The target is a 4'-phosphopantetheinyl transferase domain-containing protein from Enterobacterales.

Target sequence: MLLRYVLTKHEGYQDPHFPYLHYNQYGKPAVMGMMGGFNISHAGVWAVCAYNPLGDIGVDIEKRVPIDIHDYKEVLTTDEFSALMQNNNNVDFFRLWSLKEAIIKADGRGFYLSPITFNLPYPLVNGVGIKVAGKCWHLYSQEIEEEYVLAAASASYKTTVFFLPSDVL

Starting minibinder: GEIRPITFNADGSVDDNDDDFDPERRRIYLLPKRALESSEDDRRELRLLKRAKAESPMGQLRARLNQ

All structures and binding outcomes here are computed predictions, not measurements.

## Design 1: D11N, S56K

Binder loop residues D11 and S56 only graze target N126 and E101, respectively. The predicted call is no real change, so the starting design stays. K56 forms salt bridges with target D60 and E62, but contacts lost elsewhere may offset them.

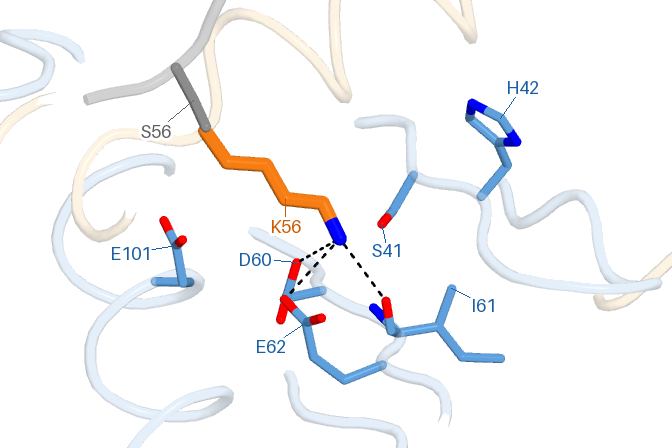
S56K near target D60, E62 and E101, with the old side chain gray, the new orange and target residues blue. These views use one predicted model apiece and draw its polar contacts as dashes; the text counts only contacts that most of the models share.

## Design 2: I28G, L31V

In the binder's second strand, I28 rests against target L150 and T159, and L31 against target L2, L164 and L169. Predicted engagement falls sharply. V31 keeps some packing, but G28 loses both its packing and its backbone hydrogen bonds to target T160 and F162. Flexible glycine probably loosens the strand pairing.

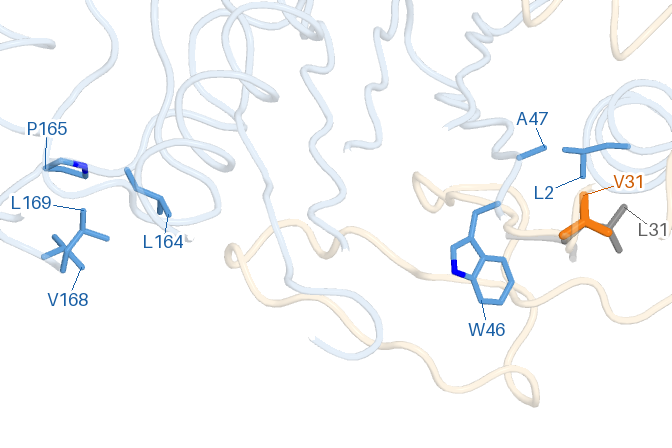
L31V near target L2, A47, L164 and L169.

## Design 3: R4V, L31H, D41A

Binder R4 brushes target V161 and F163, L31 sits among the target leucines, and D41 meets target M1 and F18. Here modelled binding is diminished. V4 and A41 make little or no contact. H31 still reaches the leucines, but its polar ring may suit them poorly.

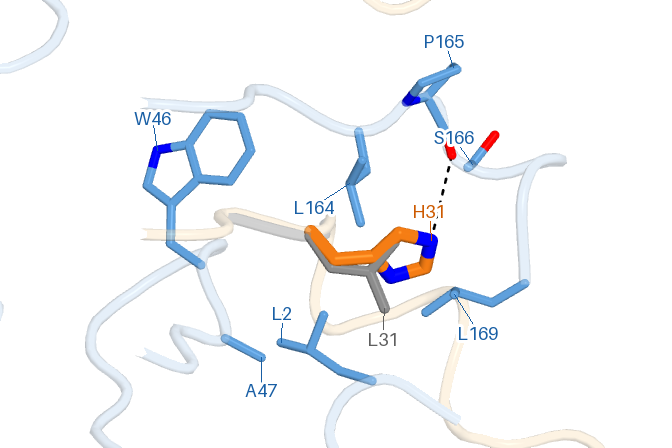
L31H near target L2, L164, P165 and L169.

## Design 4: F8R, P57A

Binder F8, in the first strand, lies against target Y140, Q142 and V161, while P57, in the second helix, touches target F111. With these mutations, predicted binding would be about the same. A57 keeps its contact, and R8 moves to a salt bridge with target D167. The contacts do not explain why this rearrangement is tolerated.

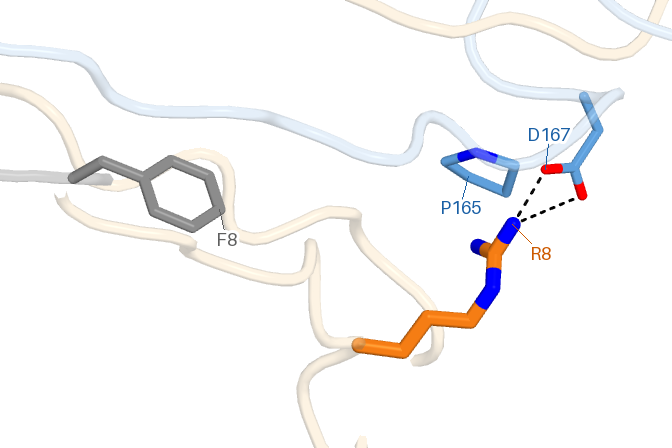
F8R near target P165 and D167, with the old binder laid onto the new pose.

## Design 5: A10K, E24W, K33R

In the binder's loops, A10 contacts target G127 and Y157, E24 touches target L54, and K33 spans target H42 and G44 through W46. No real effect on affinity is expected. W24 adds backbone bonds to target Y157 and K158, while R33 loses target H42 and W46, so the changes may cancel.

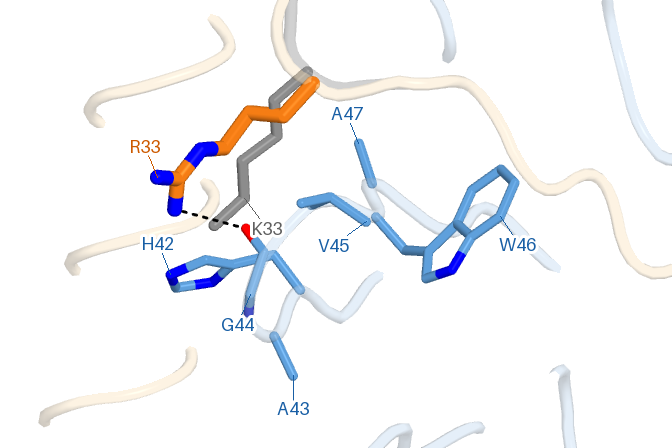
K33R near target H42, G44 and V45.

## Design 6: E24H, K33A

Binder E24 again starts against target L54, and K33 along the target stretch around V45. The pair appears beneficial in the prediction and is carried forward as the best design so far. H24 adds packing against target Y157 and backbone bonds to Y157 and K158, while A33 keeps only target V45. W24 makes the same contacts as H24 in a design that gains nothing, so those contacts alone do not explain the improvement.

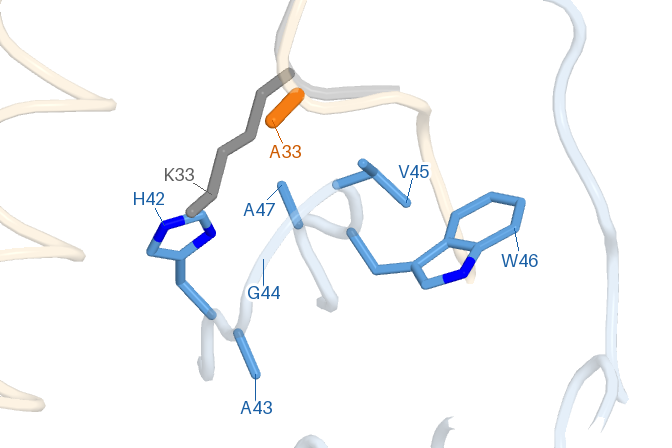
K33A near target H42, V45 and W46.

## Design 7: R27Y, E45M, K53H

Binder R27 lies against target H10 and F162. In the first helix, E45 hydrogen-bonds to the backbone of target L2 and L3, and K53 pairs with target D60 and E62. The predicted call is weaker binding. Y27 adds packing, but M45 loses those hydrogen bonds and H53 the salt bridges. The polar losses probably outweigh the gain.

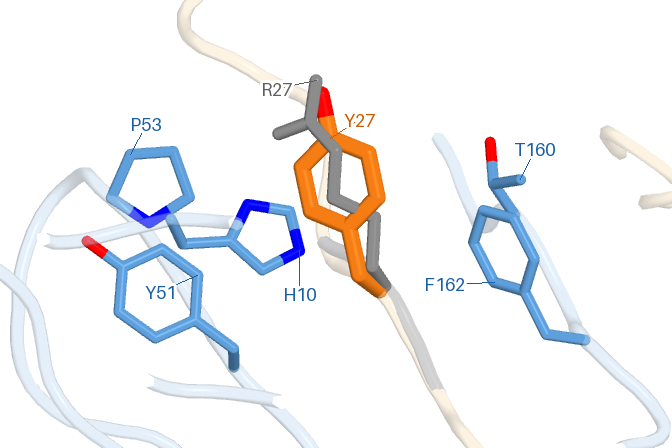
R27Y near target H10, P53, T160 and F162.

## Design 8: R34S, D41F

Binder R34 skims target S166, and D41, in the first helix, touches target M1. Predicted engagement is comparable to the best design so far. S34 has no steady partner, while F41 spreads across target M1, R4, H17 and F18. Extra packing here seems to matter little.

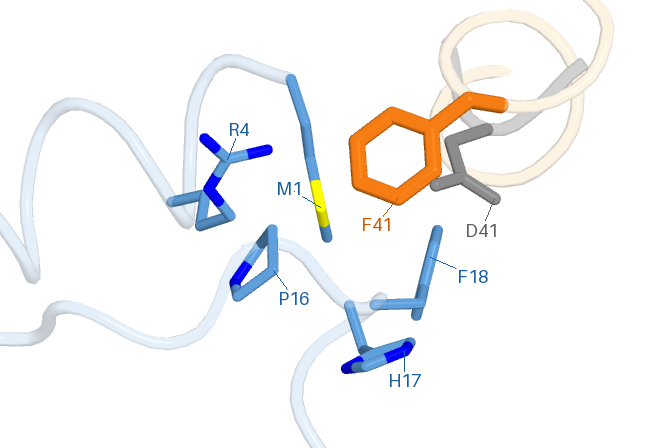
D41F near target M1, R4, H17 and F18.

## Design 9: Q60D

Binder Q60, in the second helix, leans on target F111. Here computed binding is essentially unaffected. The shorter D60 loses that contact, while binder P57 and M58 pick up target I104. The glutamine's contact is probably dispensable.

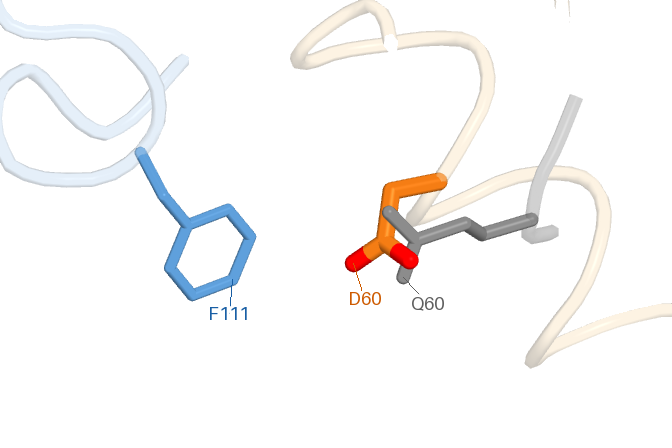
Q60D near target F111.

## Design 10: P5S

Binder P5, in the first strand, rests on target F162. This mutation is predicted to improve binding, and it joins E24H and K33A in the best design so far. S5 keeps the contact, and neighbouring R4 gains a backbone bond with target F163. Proline restricts the backbone and lacks an amide hydrogen, so replacing it likely eases strand pairing.

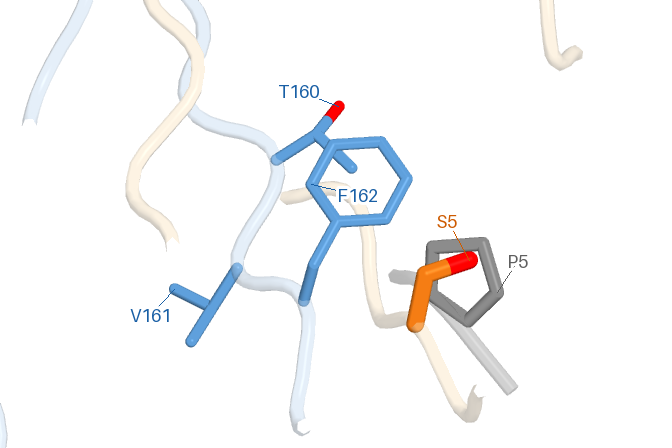
P5S near target T160, V161 and F162.

## Design 11: P32L, L48Y, P57Q

Binder P32 touches target W46 and S166, L48 meets target F18 and I40, and P57 sits on target F111. The expected effect on affinity is strongly detrimental. The binder cannot be placed reliably, so its new contacts are unknown. The larger side chains may not fit, but no single mutation can be blamed.

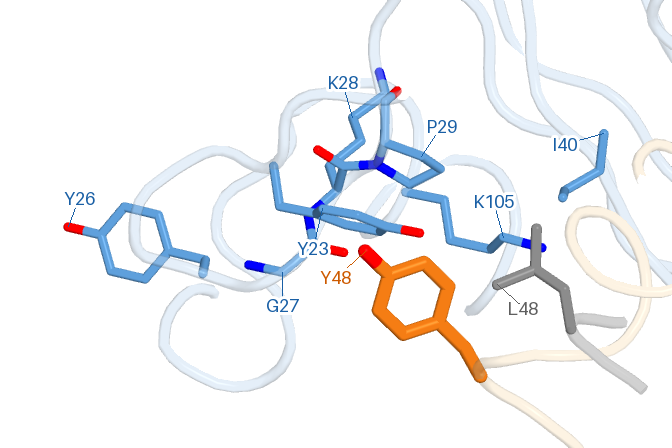
L48Y near target Y23, P29 and I40, with the variant laid onto the earlier design's pose.

## Design 12: E2K, H24D, L31V

Binder E2 grazes target F163 and P165, H24 pairs with target Y157 and K158, and L31 sits among the target leucines. The set appears inconsequential for predicted binding. D24 trades its pairing for a bond to target S156, while V31 keeps all three leucines. This tolerance of valine points toward I28G as the main problem in design 2.

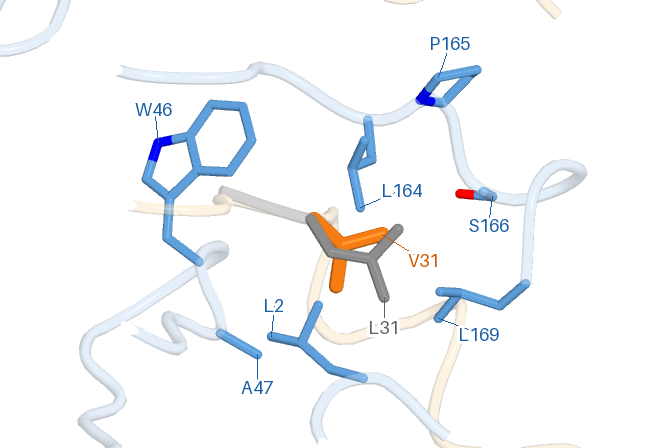
L31V near target L2, L164 and L169.

## Design 13: I3W, I28Y, P57N

Binder I3 contacts target F162 and L164, I28 nestles against target Y140, L150 and T159, and P57 touches target F111. The predicted call is much weaker binding, and no trustworthy arrangement emerges. Tyrosine may overfill the space at position 28, though the other mutations could contribute.

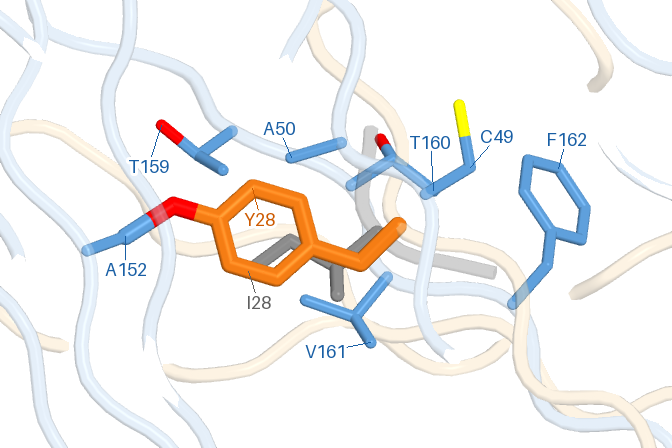
I28Y near target C49, A50, A152 and T159.

## Design 14: K53F

Binder K53 forms salt bridges with target D60 and E62 and hydrogen-bonds to the backbone of target I61. Predicted engagement drops below the best design so far. F53 finds no lasting contact. As in design 7, this acidic patch seems to favor a positive charge, and here the mutation stands alone.

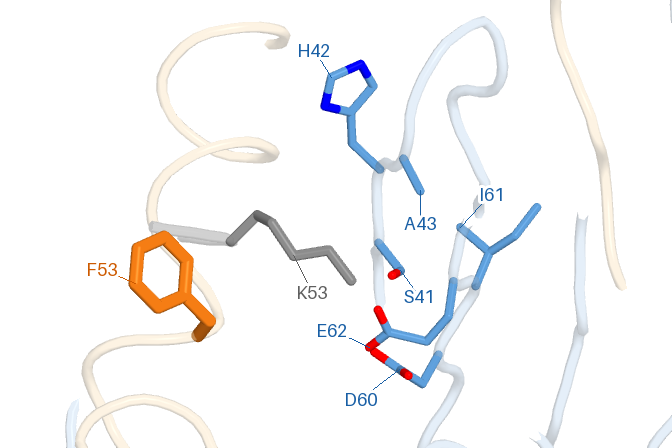
K53F near target D60, I61 and E62.

## Design 15: S5D, A10L, R25T

Binder S5 touches target F162, A10 contacts target G127 and Y157, and R25 lies along target K158 and T160. Here modelled binding is diminished. D5 and L10 largely disengage, and T25 keeps only target K158. Backbone bonds to target V161 and F163 also disappear, suggesting that the first strand loosens.

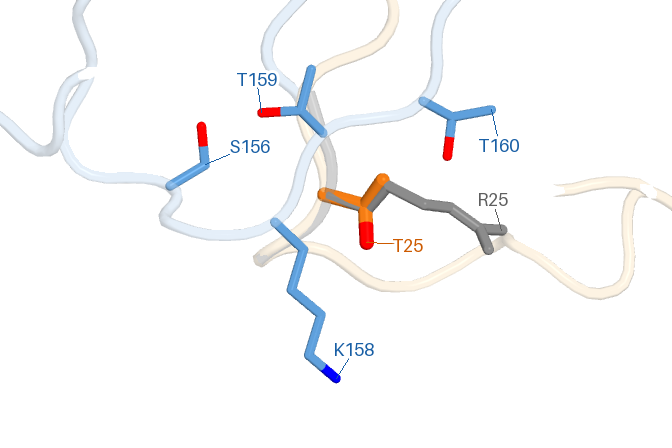
R25T near target K158 and T160.

## Design 16: R26D, A33M

Binder R26, in the second strand, lies against target I57 and T159 amid several hydrogen bonds, while A33 touches target V45. With these mutations, predicted binding would be compromised. M33 adds packing, and D26 keeps its strand pairing but loses hydrogen bonds to target H138 and T159. Holding a short, charged side chain against hydrophobic target I57 may be costly.

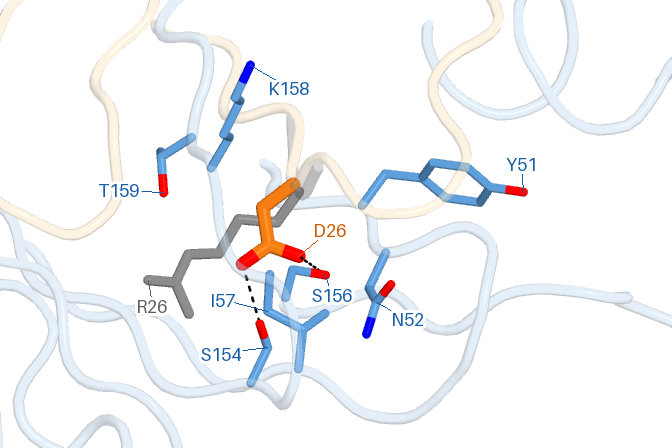
R26D near target I57, S154, S156 and T159.

## Design 17: R26V, D41E, R62M

Binder R26 sits against target I57 and T159, D41 touches target M1, and R62 forms a salt bridge with target E62. The set appears beneficial in the prediction and is kept. V26 contacts target N52 and I57, E41 adds a hydrogen bond to target H17, and M62 settles against target Y72, V75 and W97. Valine's preference for strands and methionine's hydrophobic fit are plausible reasons, but no mutation is tested alone.

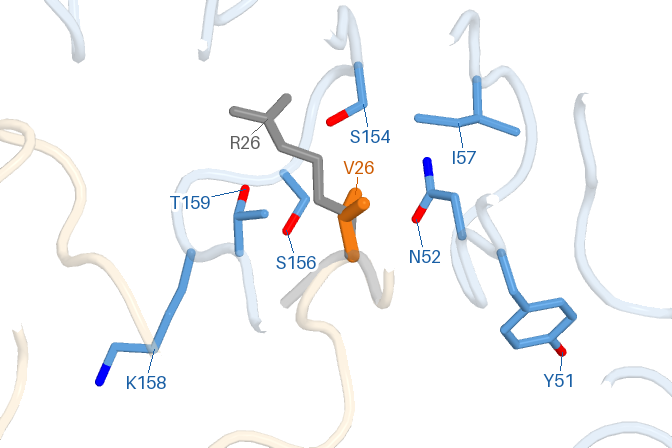
R26V near target N52, I57 and K158.

## What the predictions favor

Design 17 is the best overall, with far better predicted binding than the start. It carries P5S, E24H, R26V, K33A, D41E and R62M.

Final sequence: GEIRSITFNADGSVDDNDDDFDPHRVRIYLLPARALESSEEDRRELRLLKRAKAESPMGQLMARLNQ

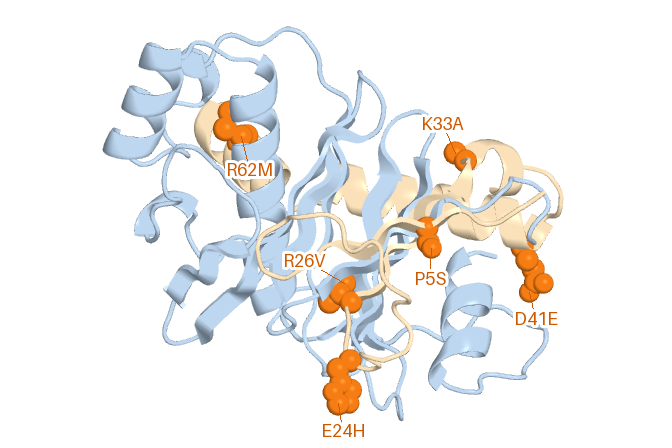
The final complex, with the target pale blue, the binder pale orange and side chains that differ from the start as orange spheres.

The predictions favor two binder strands pairing with the target's backbone along K158 to L164. In the first, serine is preferred to proline at position 5. The second supplies a hydrophobic run from I28 to P32, with isoleucine favored at 28 and leucine or valine at 31.

In the binder's helices, the clearest preference is for lysine at 53, facing target D60 and E62. Grouped mutations give less direct support for glutamate at 45 and methionine at 62, and elsewhere for histidine at 24, valine at 26 and alanine at 33. Positions 34, 41, 56 and 60 seem tolerant.

The predictions argue against removing the charge at binder position 53. More tentatively, they disfavor glycine or tyrosine at 28, histidine at 31, aspartate at 26, and enlarging 32, 48 and 57 together.